The starting design was an antibody Fv that sat across the sheet and neighbouring loops of a MoaD family protein. VH covered a hydrophobic patch and reached the target's C-terminal tail, while VL met a short helix and the loop before it.

Target sequence: MIVKVKAFANLRKVFGGEMKVNLKEGAVLKDLLSPVFLPPKAAEAIIDNRSGNIKPSILILKNGRNIRFLGGLLAELEDGDEVSIFPPIGGG

Starting design: VH: QVQLVQSGAEVKKPGASVKVSCKASGYTFAFYFLHWVRQAPGQGLEWMGYIFPALRIIKYNEKFKGKATMTSDTSASTAYMELSSLRSDDTAVYYCAREAYEDGAMDYWGQGTTVTVSS VL: DIVMTQSPSTLSASVGDRVTITCKASQSINTYLAWYQQKPGKAPKLLISDATNLQSGVPSRFSGSGSGTEFTLTISSLQPDDFATYFCQQPSDEGTTFGQGTKLEIK

Here is the predicted structure of the unmutated complex.
Amino acid sequence: MIVKVKAFANLRKVFGGEMKVNLKEGAVLKDLLSPVFLPPKAAEAIIDNRSGNIKPSILILKNGRNIRFLGGLLAELEDGDEVSIFPPIGGG
Amino acid sequence: QVQLVQSGAEVKKPGASVKVSCKASGYTFAFYFLHWVRQAPGQGLEWMGYIFPALRIIKYNEKFKGKATMTSDTSASTAYMELSSLRSDDTAVYYCAREAYEDGAMDYWGQGTTVTVSS
Amino acid sequence: DIVMTQSPSTLSASVGDRVTITCKASQSINTYLAWYQQKPGKAPKLLISDATNLQSGVPSRFSGSGSGTEFTLTISSLQPDDFATYFCQQPSDEGTTFGQGTKLEIK
């Protein structure tokens, strides 16, 4: 299956903008965010190395829906899904 | 210092329209869900919908489809909500609120805009 | 839609009392529950997110508990500043719902 990944603002520097990822059927968000597909700088920007979880300051949307309501790192992916990643810019 | 500042109180007649604004500062407006919530006098909180400006997402509570129109101007960091065909039961305080990244709770609220609809 | 039911609707209490407000969801919402305080003429203020996470600047006498369908807000020793209306809320990207509110009044 093909999943599109879009990174925004300063995250574009470590993701290179939009990318398409070919995943096995039944893959979850954690598989997409694995070292197989993410360069080390991208992983460092969005994953907390201590916990292995997504940093609380990062927003990830699957087809415009916050993945925290879809199972988080275990959110199921389907062919044609769009995953959008937003950085911590401003605000407290 | 995250801040949401709303437009001032409005008094309208039945059948008119009103446009409420919500200006954001202290954070990247386009990268957060922003909600509209109303509260009729003496009543509870009622969710009206949200926007996500960077992806041009708009979601309405079905109750308010056709009544409310939500828009935004990202260059001005401002959200708008227009209410059409006002009736007396549209009298309420209207709030904007930002959704937190971590847990989806509404962590910052505007001060509210009172809309009064009277003959 | 998920219906959020608060109890009691009105609670009369004295300064120093321990008070408990309950919120029930019509279906399991895991820990996706927030509590808000609202004083007359003011916007709601977030107290607790994700059922138990106390927000910065909120006094430690406030605490939240629960998961699944039943959630509790507790004030361990009521202060004069705590007389307000309290709302629970289930956050959701498909539509969010608030409880009807609990008015906490001075006895």

Numbering is sequential along each chain, and residues without a VH or VL label belong to the target. VH Phe31, VH Phe33, VH Phe52 and VH Leu55 gathered around Leu59, Leu61 and Phe86. CDR-H3 lay along Pro56 to Leu59, and VL Asp93 and VL Glu94 formed salt bridges with Arg65. All structures and binding effects here were computed, and confirming them would take experiments.

The first mutant changed VH glutamate 102 to proline in CDR-H3, where the glutamate touched Pro56 and hydrogen-bonded through its backbone to Arg68. Predicted affinity was essentially unchanged, so the start remained the incumbent, the best design so far. Proline kept both contacts, while VH Ala54 reached Phe86 and VH Asp103 paired with Arg68. The glutamate's charge seemed dispensable.

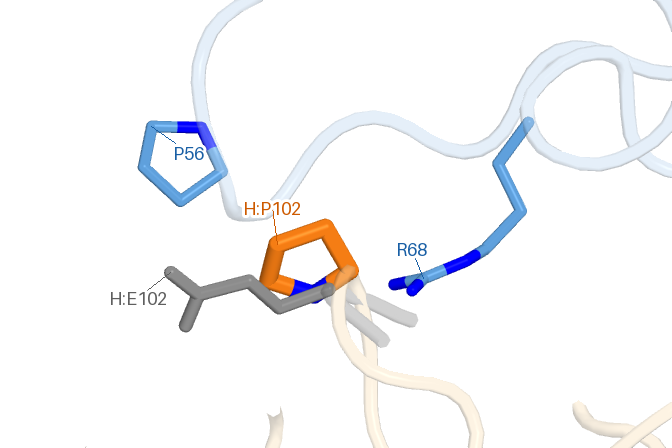
VH glutamate 102 to proline near Pro56 and Arg68, with the old side chain gray, the new one orange and target residues blue. Only one of the repeated predictions is pictured each time, with dashes for its possible hydrogen bonds; the discussion ignores those that don't recur across predictions.

Next came VH tyrosine 32 to leucine, at a CDR-H1 position with no consistent target contact. Predicted affinity fell sharply, and the complex could not be modelled reliably. The contacts did not explain this, though the ring may have supported the loop's shape.

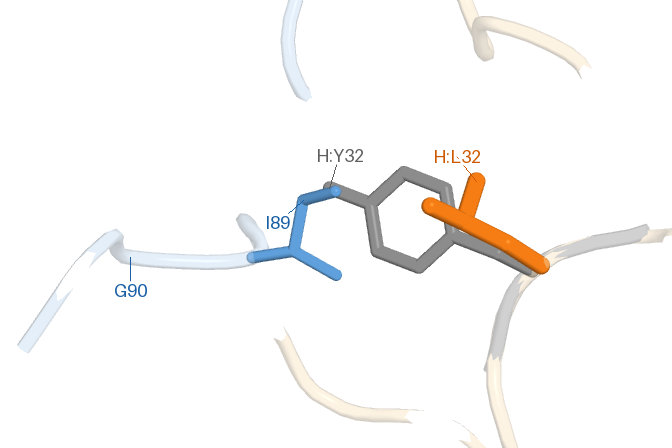
VH tyrosine 32 to leucine, with Ile89 and Gly90.

In CDR-H2, VH leucine 55 to phenylalanine enlarged a side chain resting on Phe8 and Phe86. This was predicted to destabilize the complex severely. No dependable pose emerged, perhaps because a rigid ring needed more room than the sheet allowed.

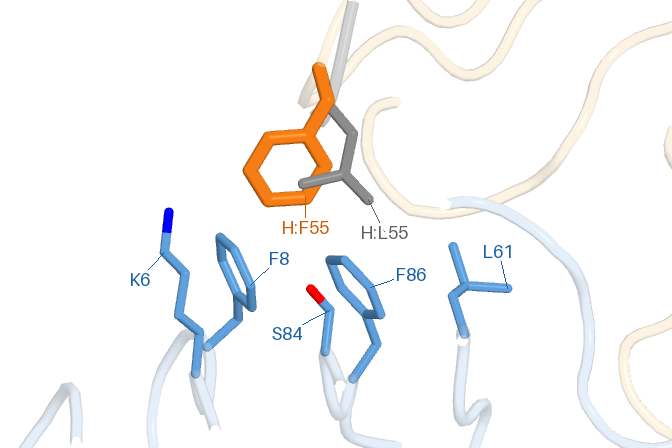
VH leucine 55 to phenylalanine, overlaid on the earlier pose near Phe8, Leu61 and Phe86.

VH tyrosine 101 to methionine altered the CDR-H3 residue that lay against Ser57, Ile58 and Leu59 and bonded through its backbone to Arg68. Predicted affinity fell steeply, leaving the binding geometry uncertain. A flexible chain probably could not stand in for the flat ring.

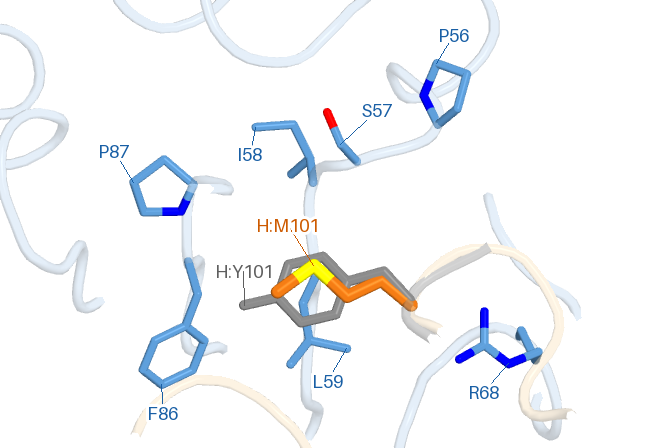
VH tyrosine 101 to methionine beside Pro56 to Leu59 and Arg68.

At the target's tail, VH threonine 28 to methionine replaced a CDR-H1 residue that touched Ile89 and hydrogen-bonded to its backbone. The result was a large fall in predicted affinity, with no trustworthy placement. Methionine is longer and lacks a hydroxyl, which may have suited this exposed backbone poorly.

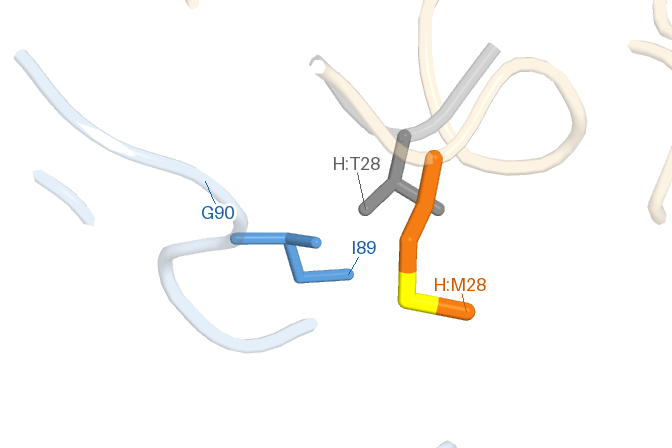
VH threonine 28 to methionine beside Ile89 and Gly90.

VH phenylalanine 52 to serine exchanged the CDR-H2 ring spanning Leu59, Leu61 and Phe86 for a small polar group. It was predicted to destabilize the complex greatly. The pose was unresolved, but serine would presumably have left that greasy surface uncovered.

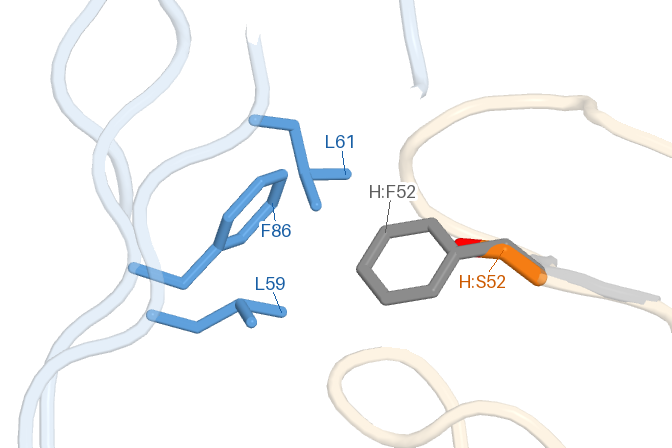
VH phenylalanine 52 to serine, overlaid on the earlier pose with Leu59, Leu61 and Phe86.

VH phenylalanine 52 to leucine offered the same patch an aliphatic side chain. Again predicted affinity fell far, and no convincing pose was found. Hydrophobicity alone apparently could not substitute for the ring's reach and shape.

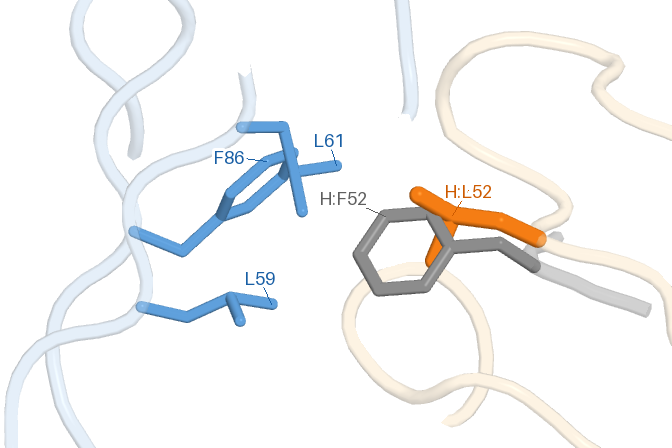
VH phenylalanine 52 to leucine, facing Leu59, Leu61 and Phe86.

VH glutamate 102 to lysine reversed the charge of the residue contacting Pro56 and Arg68. Predicted affinity rose, and this mutant became the incumbent. Lysine kept the same packing and backbone hydrogen bond, so the contacts gave no explanation. Since proline had also removed the acid without benefit, lysine's positive charge or long chain may have mattered.

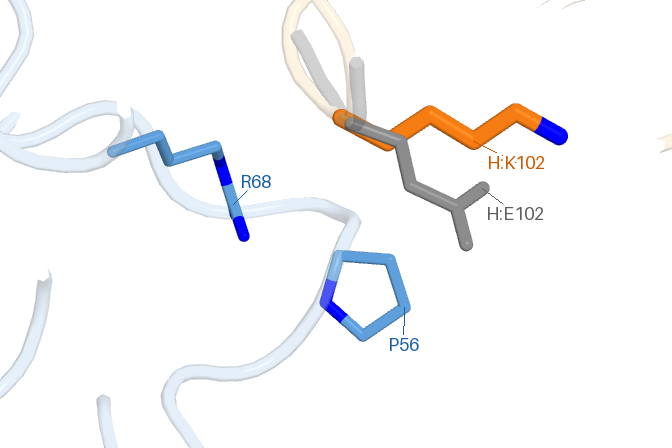
VH glutamate 102 to lysine, with Pro56 and Arg68.

On that background, VL tyrosine 32 to valine shortened a CDR-L1 residue that leaned on Phe69 and hydrogen-bonded to the Arg68 backbone. The replacement was predicted to stabilize the complex and was carried forward. Valine lost the hydrogen bond and only grazed Phe69. Those losses could not account for the gain, though a smaller residue may have let the helix settle more comfortably.

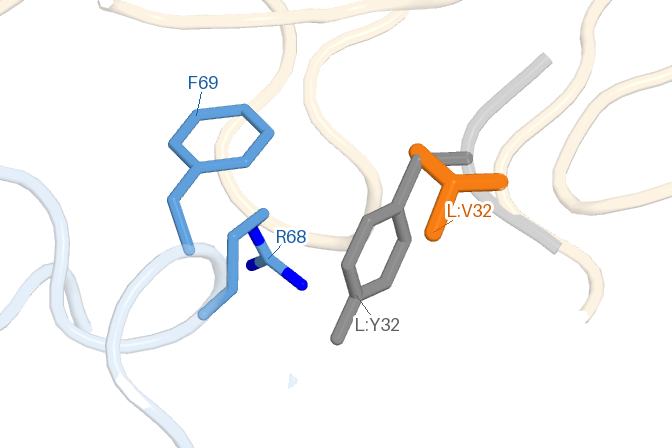
VL tyrosine 32 to valine beside Arg68 and Phe69.

VH aspartate 103 to arginine changed a CDR-H3 residue that only brushed Arg68. Predicted affinity fell far below the incumbent's. The new residue's backbone bonded to Arg68, the VH Tyr101 backbone switched from Arg68 to Asn66, and VL Asp50 gained a salt bridge with Arg68. A bulky cation so near Arg68 may have cost more than these contacts returned.

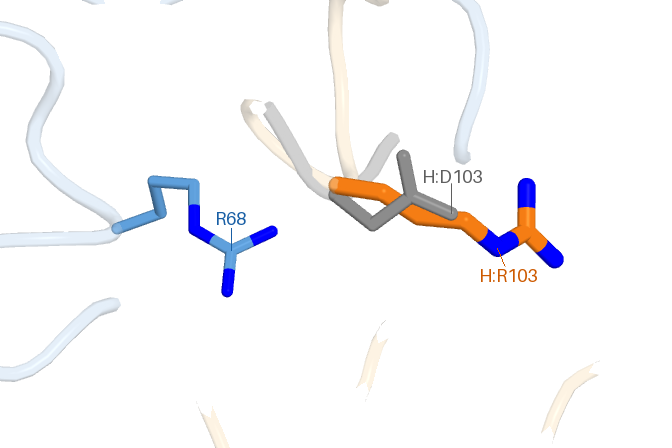
VH aspartate 103 to arginine next to Arg68.

VH phenylalanine 31 to tryptophan widened the CDR-H1 ring then nestled among Phe8, Ala9, Phe86 and Pro87. A steep fall in predicted affinity followed. Tryptophan kept most of those neighbours but traded Phe8 for Ile89, suggesting that it sat differently in a site sized for phenylalanine.

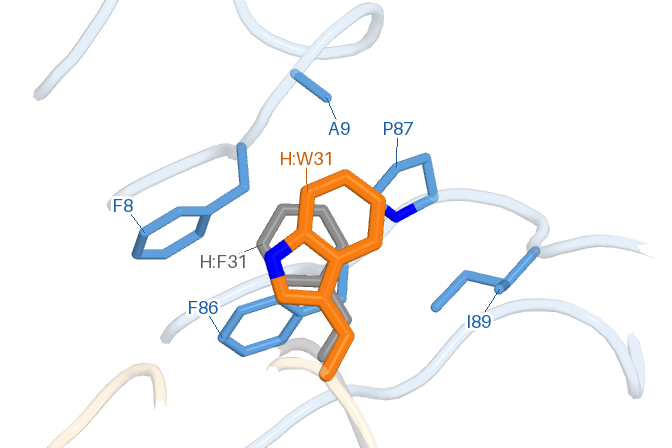
VH phenylalanine 31 to tryptophan among Phe8, Ala9, Phe86, Pro87 and Ile89.

VH tyrosine 101 to phenylalanine took the hydroxyl off the ring lying along Ser57 to Leu59. Predicted affinity held about level, and the incumbent stayed. Phenylalanine kept that packing and added Pro87 and Pro88, but the backbones of VH 101 and VH 102 released Arg68. Elsewhere, VL Asp50 paired with Arg68, VH Phe31 reached Gly90 and VH Ala54 met Phe86. Gains and losses may have cancelled, and the hydroxyl appeared unnecessary.

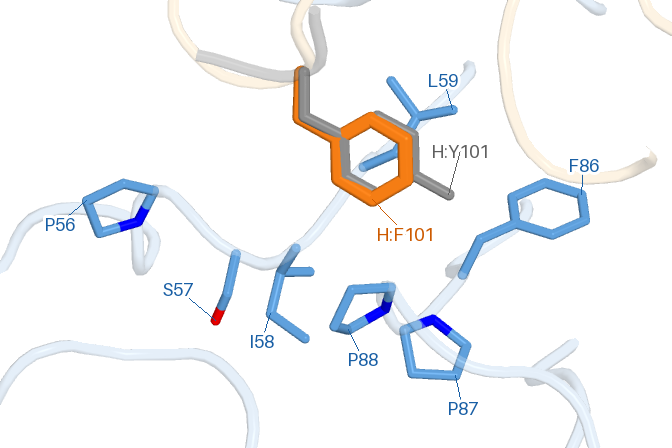
VH tyrosine 101 to phenylalanine, with Pro56 to Leu59 and Phe86 to Pro88.

VH phenylalanine 33 to serine put a small polar residue where CDR-H1 touched Leu61. This was predicted to destabilize the complex strongly. The Fv shifted, with the serine bonding to the Gly64 backbone and VH Tyr50 engaging Asn63 and Arg65. VH Phe52 slid from Leu59 toward Gly64, and VH Phe31 lost Ala9 and Pro87. The original ring probably kept its neighbours in register.

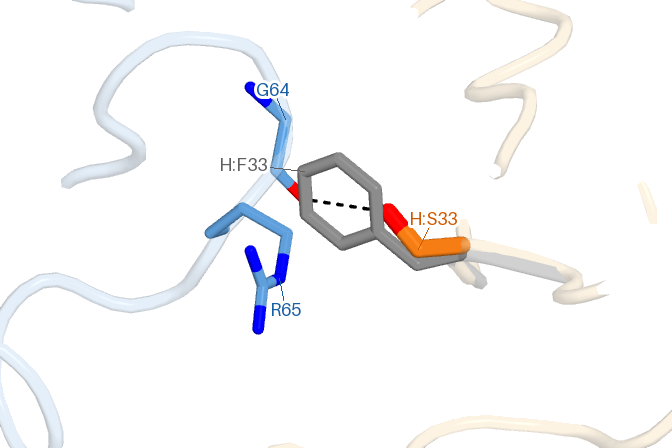
VH phenylalanine 33 to serine near Gly64 and Arg65, with the old binder overlaid on the new pose.

VH phenylalanine 31 to leucine revisited the site lined by Phe8, Ala9, Phe86 and Pro87. Predicted affinity fell heavily. Leucine touched only Phe86 and Ile89, although VH Leu55 picked up Phe8. Together with the tryptophan result, this suggested a close size and shape requirement.

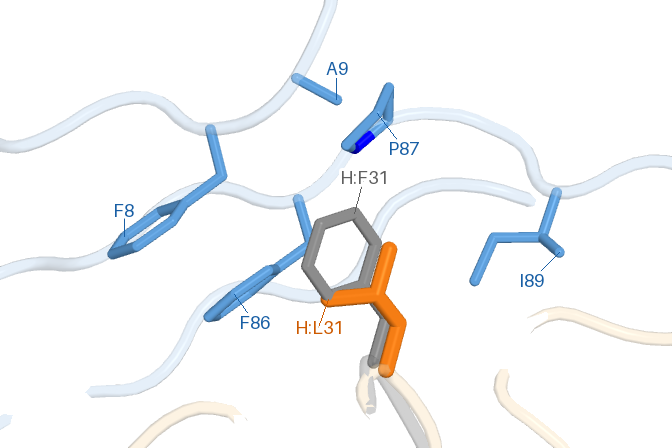
VH phenylalanine 31 to leucine, with Phe8, Ala9, Phe86, Pro87 and Ile89.

With VH tyrosine 101 to glutamine, a flexible amide replaced the ring against Ser57, Ile58 and Leu59. The fall in predicted affinity was large. Glutamine retained Leu59 and the backbone bond to Arg68 but lost Ser57 and Ile58. As with methionine, the missing ring was the likely cause.

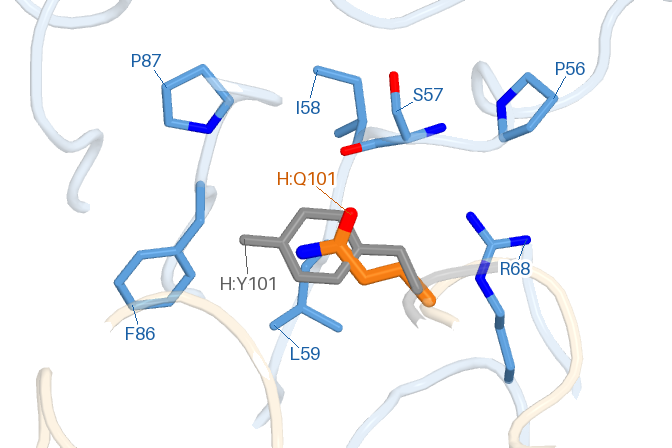
VH tyrosine 101 to glutamine near Pro56 to Leu59 and Arg68.

VH tyrosine 101 to histidine set a smaller, polar ring against the same stretch. Predicted affinity rose, making this the incumbent. Histidine preserved the packing and the Arg68 bond while adding a hydrogen bond to the Ser57 backbone. VH Lys102 gained a backbone-to-backbone bond with Pro56, VH Phe31 reached Gly90 and VH Ala54 touched Phe86. Histidine probably offered both a flat face and a well-placed nitrogen.

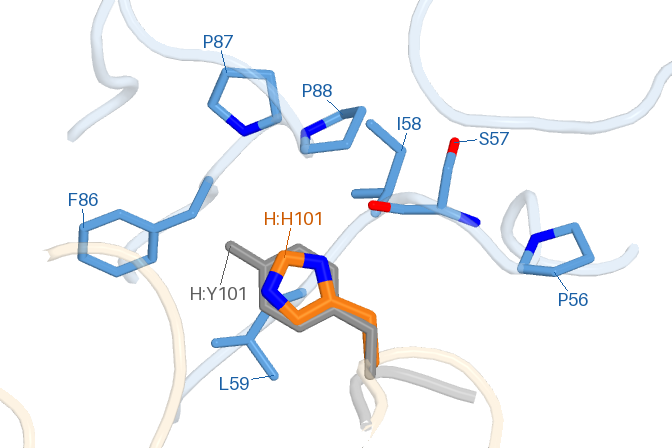
VH tyrosine 101 to histidine, with Pro56 to Leu59 and Phe86 to Pro88.

VH tyrosine 32 to aspartate replaced a ring that by now rested on Pro88. It was predicted to destabilize the complex badly. Aspartate touched Ile89 instead, and contacts along the tail rearranged. VH Thr28 moved its hydrogen bonding from Gly90 to Ile89, VH Tyr27 met Ile89, VH Arg98 bonded to Gly90, and VH Phe31 lost both tail residues. Like the earlier leucine, this suggested that the tyrosine helped organize CDR-H1.

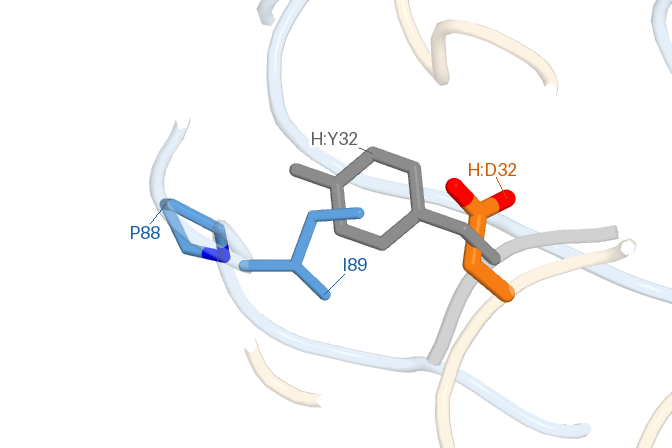
VH tyrosine 32 to aspartate beside Pro88 and Ile89.

VH phenylalanine 52 to isoleucine placed a branched side chain where the ring covered Leu59, Leu61 and Phe86. Predicted affinity fell sharply. Isoleucine touched only Leu61 and Gly64, while VH Phe33 took up Leu59 and VH Ile57 lost Gly64. Like serine and leucine, it seemed unable to bridge the strands.

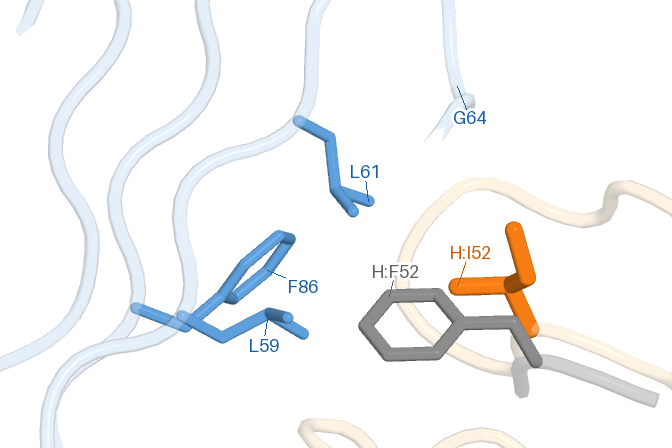
VH phenylalanine 52 to isoleucine, with Leu59, Leu61, Gly64 and Phe86.

The best design overall combined VH glutamate 102 to lysine, VL tyrosine 32 to valine and VH tyrosine 101 to histidine. Its predicted affinity was far above the start's, and its interface was modelled with confidence.

Final design: VH: QVQLVQSGAEVKKPGASVKVSCKASGYTFAFYFLHWVRQAPGQGLEWMGYIFPALRIIKYNEKFKGKATMTSDTSASTAYMELSSLRSDDTAVYYCAREAHKDGAMDYWGQGTTVTVSS VL: DIVMTQSPSTLSASVGDRVTITCKASQSINTVLAWYQQKPGKAPKLLISDATNLQSGVPSRFSGSGSGTEFTLTISSLQPDDFATYFCQQPSDEGTTFGQGTKLEIK

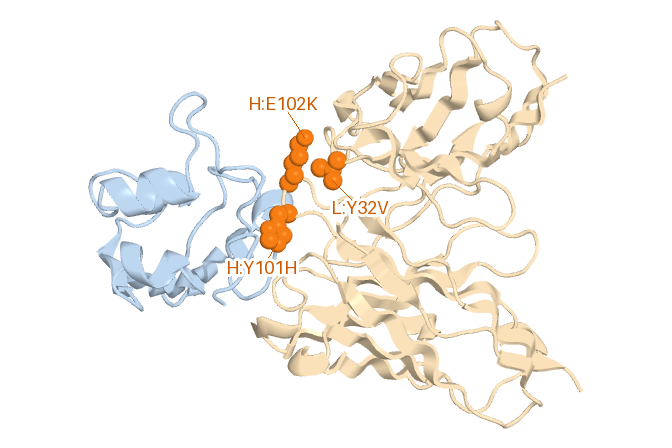
The final complex, with the target pale blue, the binder pale orange and side chains that differ from the start as orange spheres.

The predictions favored a closely fitted hydrophobic cover for Phe8, Leu59, Leu61 and Phe86, made of phenylalanines at VH 31, 33 and 52 and leucine at VH 55. Along the tail they preferred threonine at VH 28 and tyrosine at VH 32. The Pro56 to Leu59 stretch was best served by a flat ring at VH 101, especially histidine with its bond to the target's backbone, followed by lysine at VH 102. Valine was preferred to tyrosine at VL 32 beside Phe69. The acidic VL 93 and 94 stayed paired with Arg65, though neither was varied. The replacements to avoid, by these predictions, were those that resized the hydrophobic cluster, removed the ring at VH 32 or VH 101, or put methionine at VH 28 or arginine at VH 103.